# Antibody substitutions against a helix-turn-helix protein

The target is a helix-turn-helix protein from Hyphomicrobiales.

Target sequence: MTTAAQLAQWRDKAGVTPVQMAAAMGISPAIYADLEAGTLPIEPIHGVAAKWALLRIAVETHDGEIAAMDTELLQLVLAASRLIGRLGDTCG

Starting antibody, heavy and light variable domains: VH: EVQLVESGGGLVQPGGSLRLSCAASGFTVYSSKIHWVRQAPGKGLEWVASISHSLGFISYADSVKGRFTISADTSKNTAYLQMNSLRAEDTAVYYCARADILNPPRGLYPDYWGQGTLVTVSS VL: DIQMTQSPSSLSASVGDRVTITCRASQSIKDKLAWYQQKPGKAPKLLIYSASSLQSGVPSRFSGSRSGTDFTLTISSLQPEDFATYYCQQLKSLTSTFGQGTKVEIK

Here is the predicted structure of the unmutated complex.
């Protein structure tokens, strides 16, 4: 379960501003600020959006450690990559 | 072949505005990162702004934040730099450069550059 | 912002000399550093990416290395076409920065 402290830690380690993190999550800067401050409850969709943002930041910065900060995200990306690789095999 | 062509430079008074264009060919702006880098006469390189359209990132140097806006029109395969509230210290040759951002590890780094367009801010 | 301190600001050298240029980052940038060559009136040309990887088409006399936050560009045997200004650039942060540049002049 994603917490406000986890959001703050992820953003800090990813090296992005709150505005940049909000944009990567697809939410307004005001909503993001409330989530990170703990004044707005974090719902499951915010956790999903945050993991999506980590992946986009990892690619933008070419830093795979950012995507690896969450084990579930890392495992899903690796599994999806293997499945996508099979499309080249069957098309070939 | 990959090419970038800047245009829109010229002479403008302080407080004025200009829009620079970076027309791209041989790659798509949509899936790339476009940088604007400027160089004042006789000085070094200064990074100004960048846009990664498909990844959704826009960044600015502190010296231009609030005055410049970077954007892209993917249907025209062109990036833009809207420069408002221009100052004498904005006088420079402005380059655009491409990074193939979705192709690590080389793609982090600007590898193709335009020839630049001169912006002169003078009363 | 991450500051890149480049040294020297200029140097004079002869053809055949070994030339070393350094950049120091104000904080860790891992290996996210590029080196560029720029000749008068021309756009910069990428030489080295990821601190030590040689860009395609760049002569093997150019090399890059990293020790912590200190980065070095080396030209093992300077050639006439290498008289230019060299810049480092950090790409670790979303707000990128260049070093001040090093002008390599003929002695």
């Amino acid at each position: 379960m994603t917490t406000a402290a986890q959001l703050a830690q992820w953003r800090d380690k990813a090296g992005v501003t709150p505005v940049q993190m909000a944009a990567a999550m697809g939410i307004s800067p005001a909503i993001y600020a409330d989530l990170e401050a703990g004044t707005l409850p974090i719902e499951p969709i915010h956790g999903v959006a945050a993991k999506w943002a980590l992946l986009r930041i990892a690619v933008e910065t070419h830093d795979g450690e950012i995507a690896a900060m969450d084990t579930e995200l890392l495992q899903l990306v690796l599994a999806a990559s293997r499945l996508i690789g099979r499309l080249g095999d069957t098309c070939g | 072949e990959v090419q970038l062509v800047e245009s829109g430079g010229g002479l403008v008074q302080p407080g004025g505005s200009l829009r620079l264009s970076c027309a791209a060919s041989g790659f798509t702006v949509y899936s790339s990162k476009i940088h604007w880098v400027r160089q004042a006469p006789g000085k070094g390189l200064e990074w100004v702004a960048s846009i990664s359209h498909s990844l959704g990132f826009i960044s600015y140097a502190d010296s231009v934040k609030g005055r410049f806006t970077i954007s892209a029109d993917t249907s025209k395969n062109t990036a833009y730099l809207q420069m408002n509230s221009l100052r004498a210290e904005d006088t420079a040759v402005y380059y655009c450069a491409r990074a193939d951002i979705l192709n690590p590890p080389r793609g982090l780094y600007p590898d193709y550059w335009g020839q630049g367009t001169l912006v002169t801010v003078s009363s | 912002d991450i500051q890149m301190t480049q040294s020297p600001s200029s140097l004079s050298a002869s053809v055949g000399d070994r030339v070393t240029i350094t950049c120091r980052a104000s904080q860790s940038i891992k290996d996210k550093l590029a080196w560029y060559q720029q000749k008068p009136g021309k756009a910069p040309k990428l030489l080295i990416y990821s601190a030590s990887s040689l860009q395609s088409g760049v002569p093997s006399r150019f090399s890059g290395s990293r020790s912590g936050t200190d980065f070095t560009l080396t030209i093992s045997s300077l050639q006439p076409e290498d008289f230019a200004t060299y810049y480092c650039q950090q790409l670790k942060s979303l707000t990128s920065t260049f070093g001040q540049g090093t002008k390599v002049e003929i002695k």

Every structure and every binding outcome described here is a computer prediction made from modelled complexes of antibody and target; none was measured.

## Step 1: heavy P104 to G, light L94 to Q

The starting antibody is the first parent, and residues are numbered sequentially along each chain. This step combines P to G at position 104 of the heavy chain, in CDR-H3, with L to Q at position 94 of the light chain, in CDR-L3. Together they are predicted to weaken binding, so the parent stays. Heavy P104 rested against the target's loop residue H62; G104 offers only a backbone H-bond there. Light Q94 stays against the target's helical E60 and adds an H-bond to it, but heavy K33 loses its packing against E60 and heavy I101 its backbone H-bond to H62. A likely reason is lost nonpolar bulk, since glycine has no side chain and glutamine is polar.

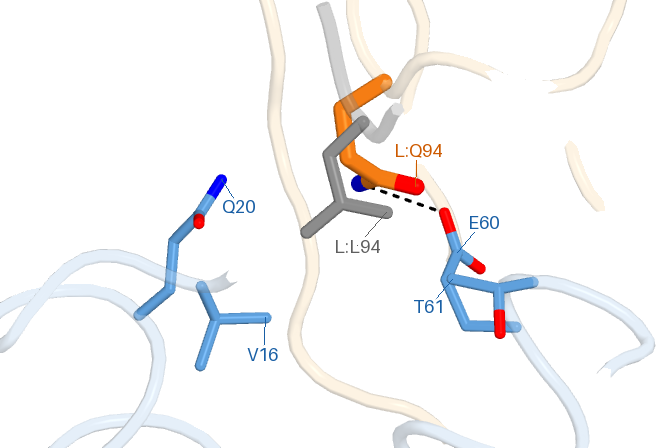
Light L94 to Q, with the old side chain gray, the new one orange and target residues V16, Q20, E60 and T61 blue. Each close-up shows one of several predicted models, with close polar atoms joined by dashes; the discussion ignores those that don't recur across predictions.

## Step 2: heavy F57 to L, heavy L108 to Q

Both substitutions are in the heavy chain: F to L at position 57 in CDR-H2, and L to Q at position 108 in CDR-H3. Predicted affinity decreases sharply, and the parent is kept. F57 lay across the target's A24, R56, I57 and E60, whereas L57 keeps only E60. L108 sat against the target's T61 and H62 and made a backbone H-bond to H62. Q108 still meets H62, and its side chain H-bonds to the backbone of T61. Polar glutamine is probably a poor stand-in for leucine here, but the pair leaves each share of the loss unknown.

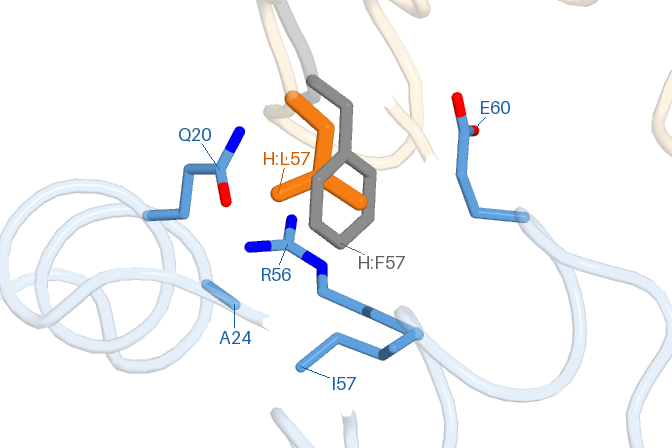
Heavy F57 to L, shown with target residues Q20, A24, R56, I57 and E60.

## Step 3: heavy I101 to R, heavy G107 to S

In CDR-H3, I becomes R at position 101 and G becomes S at position 107. The modelled interface deteriorates, and the parent is unchanged. I101 was packed against the target's E60 and gave a backbone H-bond to H62; R101 has only marginal contact with V59, E60 and H62. S107 gains an H-bond to H62, and light L94 reaches the target's V16, yet neither makes up the difference. Arginine's positive charge might be expected to suit E60, but no salt bridge appears. Its long side chain probably fits less well than compact isoleucine.

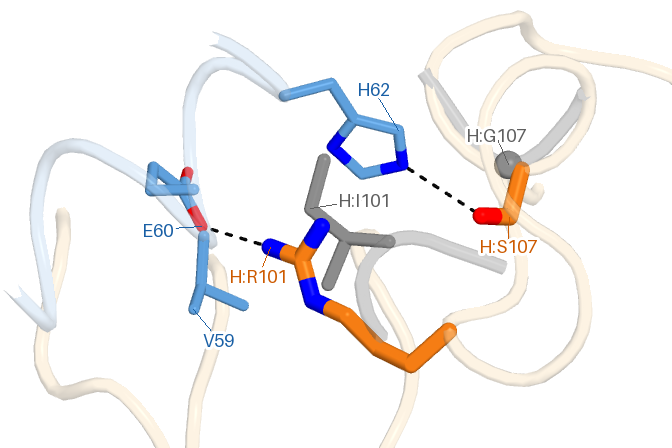
Heavy I101 to R and G107 to S, shown with target residues V59, E60 and H62.

## Step 4: heavy F57 to E, heavy I101 to N

The next pair is F to E at heavy position 57 and I to N at heavy position 101. It is predicted to diminish binding severely, leaving the parent in place. The model does not place either new side chain reliably, so the contacts cannot explain the result in detail. What is at stake is clear from the parent: F57 covers A24, R56, I57 and E60 of the target, and I101 holds E60 and H62. One plausible cost is that E57 brings a negative charge close to the target's own E60.

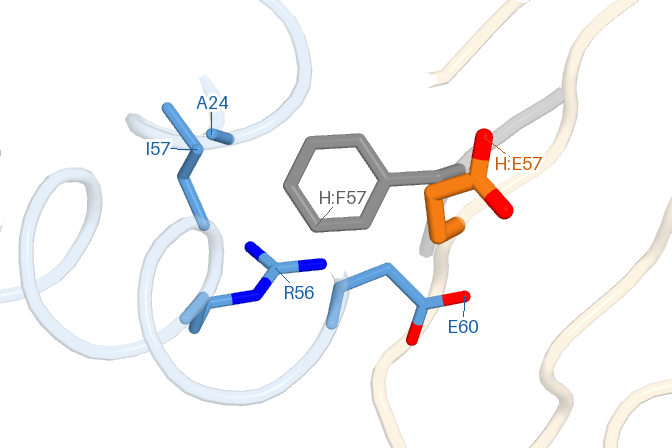
Heavy F57 to E, shown with target residues A24, R56, I57 and E60.

## Step 5: heavy G107 to A, heavy L108 to Y

Here two neighbours in CDR-H3 change, G to A at position 107 and L to Y at position 108. The pair is predicted to weaken binding greatly, and the parent holds. Y108 still lies against the target's T61 and H62 but lacks the backbone H-bond to H62, and A107 makes no lasting contact. Nearby, heavy I101 loses both its packing on E60 and its backbone H-bond to H62. New light-chain contacts, a salt bridge from K92 to the target's D63 and packing of L94 on V16, do not compensate. Tyrosine's larger ring may crowd this loop.

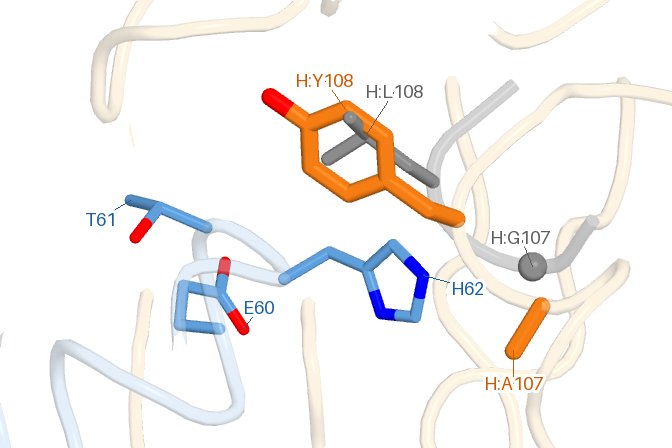
Heavy L108 to Y and G107 to A, shown with target residues E60, T61 and H62.

## Step 6: heavy I101 to Y, light D31 to N

This step joins I to Y at heavy position 101 with D to N at light position 31, in CDR-L1. Predicted affinity falls steeply, so neither substitution is carried forward. Y101 keeps the backbone H-bond to the target's H62 but gives up the packing against E60. Light 31 has no stable contact with the target before or after, which draws suspicion to Y101 without proving it. The aromatic ring is probably too large for the place isoleucine fills.

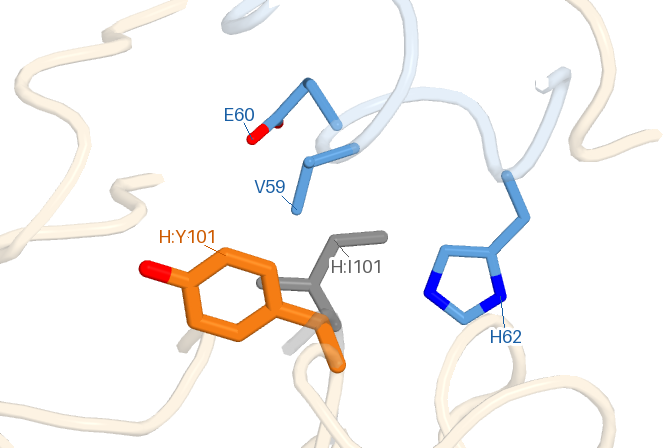
Heavy I101 to Y, shown with target residues V59, E60 and H62.

## Step 7: heavy F57 to W, heavy G107 to Y

The heavy chain now takes F to W at position 57 and G to Y at position 107. The modelled interface deteriorates badly, and the parent remains. Neither new residue has a dependable position in the model, so there are no contacts to compare with F57's broad packing or G107's slight contact with the target's H62. Both substitutions add a large aromatic group, and crowding is a reasonable suspicion.

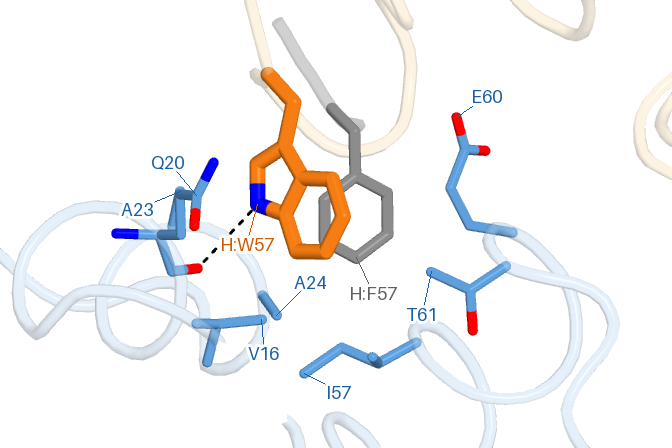
Heavy F57 to W, shown with target residues V16, Q20, A23, A24, I57, E60 and T61.

## Step 8: heavy N103 to Y, heavy P105 to L

Two more CDR-H3 positions change, N to Y at 103 and P to L at 105. Predicted binding is essentially unchanged, and the parent is retained. Y103 gains a backbone H-bond to the target's H62, while L105 stays at its edge, as P105 did. Heavy I101 now packs against H62, but P104 gives up that contact, L108 loses T61 and F57 loses A24. Gains and losses seem to offset each other, which suggests that P104's packing on H62 is not indispensable.

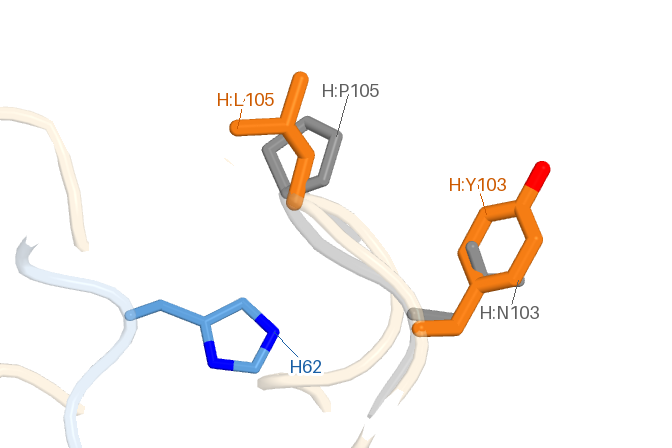
Heavy N103 to Y and P105 to L, shown with target residue H62.

## Step 9: heavy K33 to R, light L94 to P

K to R at heavy position 33, in CDR-H1, is paired with L to P at light position 94. The pair is predicted to weaken binding, and the parent stands. R33 preserves the salt bridge with the target's E60 and adds a side-chain H-bond to that residue's backbone, though it no longer packs there. P94 leaves E60 and only grazes Q20, and heavy L108 loses T61. Since the charge at 33 is kept, the smaller proline at 94 may be the greater cost.

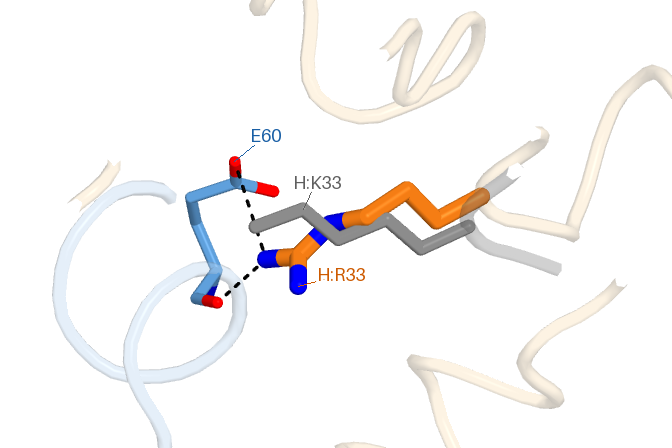
Heavy K33 to R, shown with target residue E60.

## Step 10: heavy G56 to S, light L94 to I

This step brings G to S at heavy position 56, in CDR-H2, and L to I at light position 94. Together they are predicted to strengthen binding, and the design carrying S56 and I94 becomes the parent. S56 forms an H-bond to the target's R56, which G56 hardly met. I94 exchanges E60 for V16, a nonpolar partner that probably suits it. Heavy F57 shifts from A24 and R56 towards V16 and Q20, and heavy I58 gains a backbone H-bond to Q20, while L55 loses its own to R56. The two substitutions' shares cannot be separated.

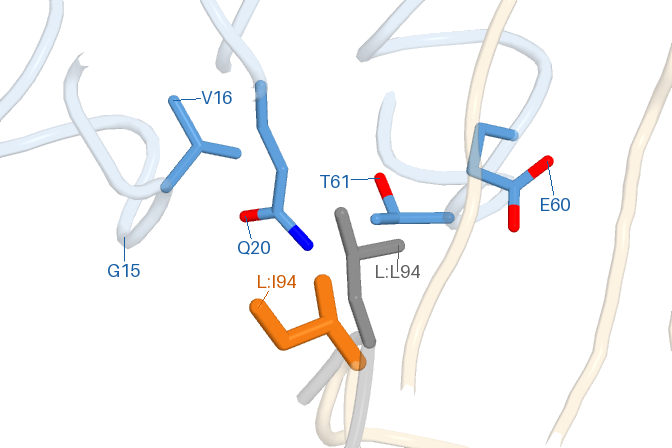
Light L94 to I, shown with target residues G15, V16, Q20, E60 and T61.

## Step 11: heavy S56 to G, heavy I101 to Y

Position 56 of the heavy chain returns from S to G, and position 101 goes from I to Y. Predicted affinity decreases by a large margin, so S56 and I101 stay in the parent. G56 loses the H-bond to the target's R56, as does the backbone of S54, although L55 regains one. Y101 keeps its backbone H-bond to H62 but trades E60 for V59. Tyrosine at 101 has now accompanied a large predicted loss with two different partners, so its bulk is the likelier problem.

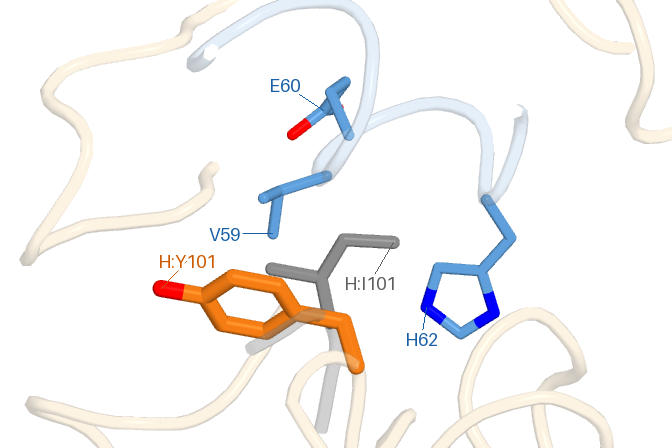
Heavy I101 to Y, shown with target residues V59, E60 and H62.

## Step 12: heavy S56 to A, heavy F57 to L

Adjacent CDR-H2 residues change, S to A at position 56 and F to L at position 57. The modelled interface improves, and A56 and L57 join I94 in the new parent. A56 gives up the H-bond to the target's R56, leaving slight contact with A23, A24 and R56. L57 keeps Q20, I57 and E60 but releases V16. Elsewhere, heavy L108 regains T61 and light I94 regains E60. Smaller, still nonpolar leucine may simply fit better. Its earlier appearance beside Q108, in a much weaker design, now points more towards Q108 as the culprit, though the backgrounds differ.

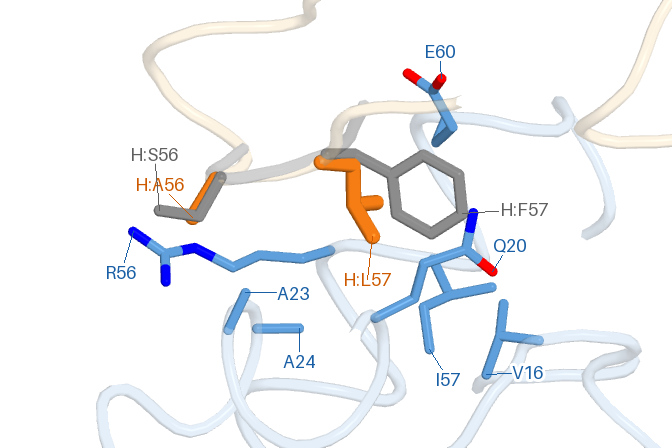
Heavy F57 to L and S56 to A, shown with target residues V16, Q20, A23, A24, R56, I57 and E60.

## Step 13: heavy S52 to A, heavy L108 to D

S to A at heavy position 52, in CDR-H2, comes with L to D at heavy position 108. The pair is predicted to diminish binding strongly, and the parent is kept. Neither new residue is placed with confidence. In the parent, S52 H-bonds to the target's E60, which alanine's side chain cannot do, and L108 packs against T61 and H62. A charged aspartate is probably a poor replacement for that nonpolar contact.

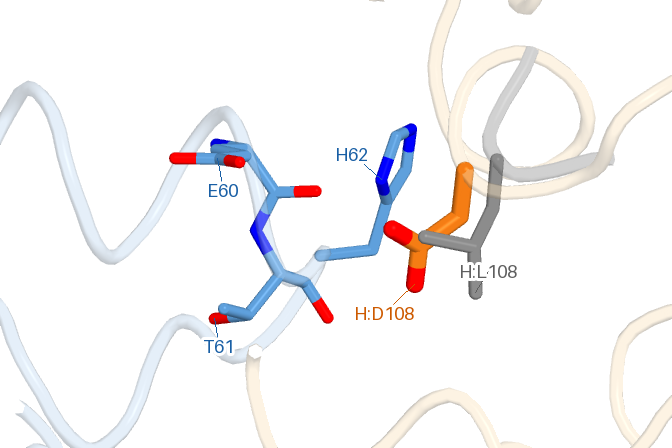
Heavy L108 to D, shown with target residues E60, T61 and H62.

## Step 14: heavy L57 to N, light K32 to S

L to N at heavy position 57 is combined with K to S at light position 32, in CDR-L1. Binding is predicted to weaken drastically, so L57 and K32 remain. N57 holds on to the target's E60 but loses Q20 and I57. K32 had packed against H62 and H-bonded to its backbone; the shorter S32 has no lasting contact. The backbone H-bonds from heavy S54 to R56 and from heavy I58 to Q20 vanish too. Asparagine's polarity probably suits I57 poorly, but the lost lysine may matter as much.

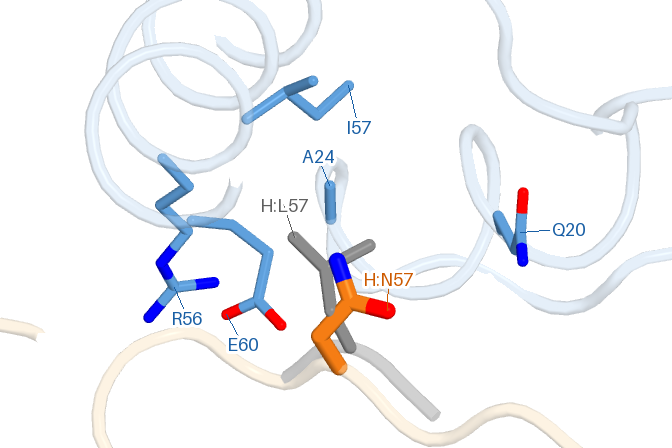
Heavy L57 to N, shown with target residues Q20, A24, R56, I57 and E60.

## Step 15: heavy K33 to R, light K30 to S

K to R at heavy position 33 returns, now with K to S at light position 30, in CDR-L1. The pair is predicted to weaken binding, and the parent does not change. R33 keeps both the packing and the salt bridge with the target's E60. S30 loses K30's salt bridge with E65, while light I94 gains T61. The missing positive charge opposite E65 is the more visible cost, though R33 is not cleared.

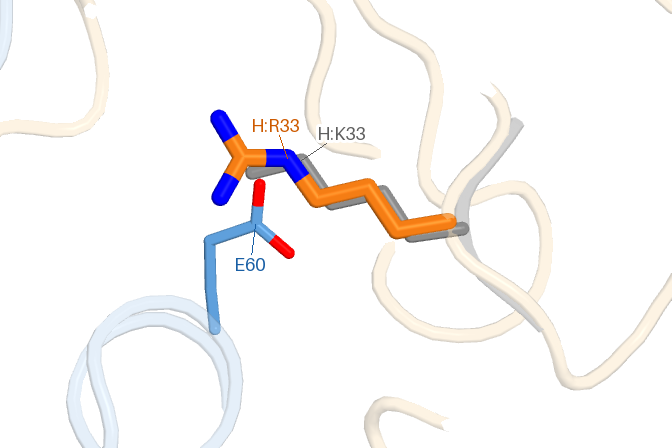
Heavy K33 to R, shown with target residue E60.

## The best design

The best design is the parent set in step 12, with A56 and L57 in the heavy chain and I94 in the light chain. It is predicted to bind better than the starting antibody.

Best design, heavy and light variable domains: VH: EVQLVESGGGLVQPGGSLRLSCAASGFTVYSSKIHWVRQAPGKGLEWVASISHSLALISYADSVKGRFTISADTSKNTAYLQMNSLRAEDTAVYYCARADILNPPRGLYPDYWGQGTLVTVSS VL: DIQMTQSPSSLSASVGDRVTITCRASQSIKDKLAWYQQKPGKAPKLLIYSASSLQSGVPSRFSGSRSGTDFTLTISSLQPEDFATYYCQQLKSITSTFGQGTKVEIK

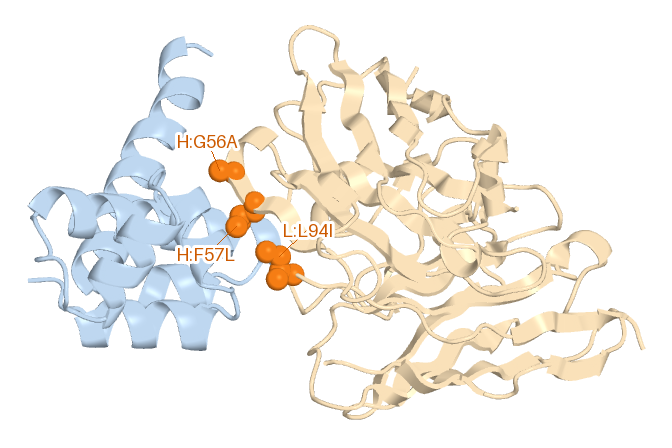
The whole final complex, with the target pale blue, the antibody pale orange and the side chains that differ from the start as orange spheres.

## What this target wants from a binder

The predictions favor a nonpolar centre with positive charge around it, matched to the target's E60 and the loop at H62. At heavy 57, they favor a nonpolar side chain of moderate size: leucine is in the best design, while glutamate, tryptophan and asparagine all appear in much weaker pairs. Heavy 101 favors isoleucine over arginine, asparagine or tyrosine, with tyrosine the best-supported warning. Heavy 108 favors leucine; glutamine, tyrosine and aspartate each accompany a large loss, always beside another substitution.

Light 94 favors a branched nonpolar residue, with isoleucine in the best design and glutamine and proline in weaker ones. Heavy 56 seems to want something small, and its H-bond to R56 looks dispensable. Lysines at heavy 33, light 30 and light 32 are worth keeping, the first two for salt bridges to E60 and E65, the third for its hold on H62. Heavy S52, with its H-bond to E60, also merits caution. Because every step changed two residues, these remain preferences to test singly, not settled rules.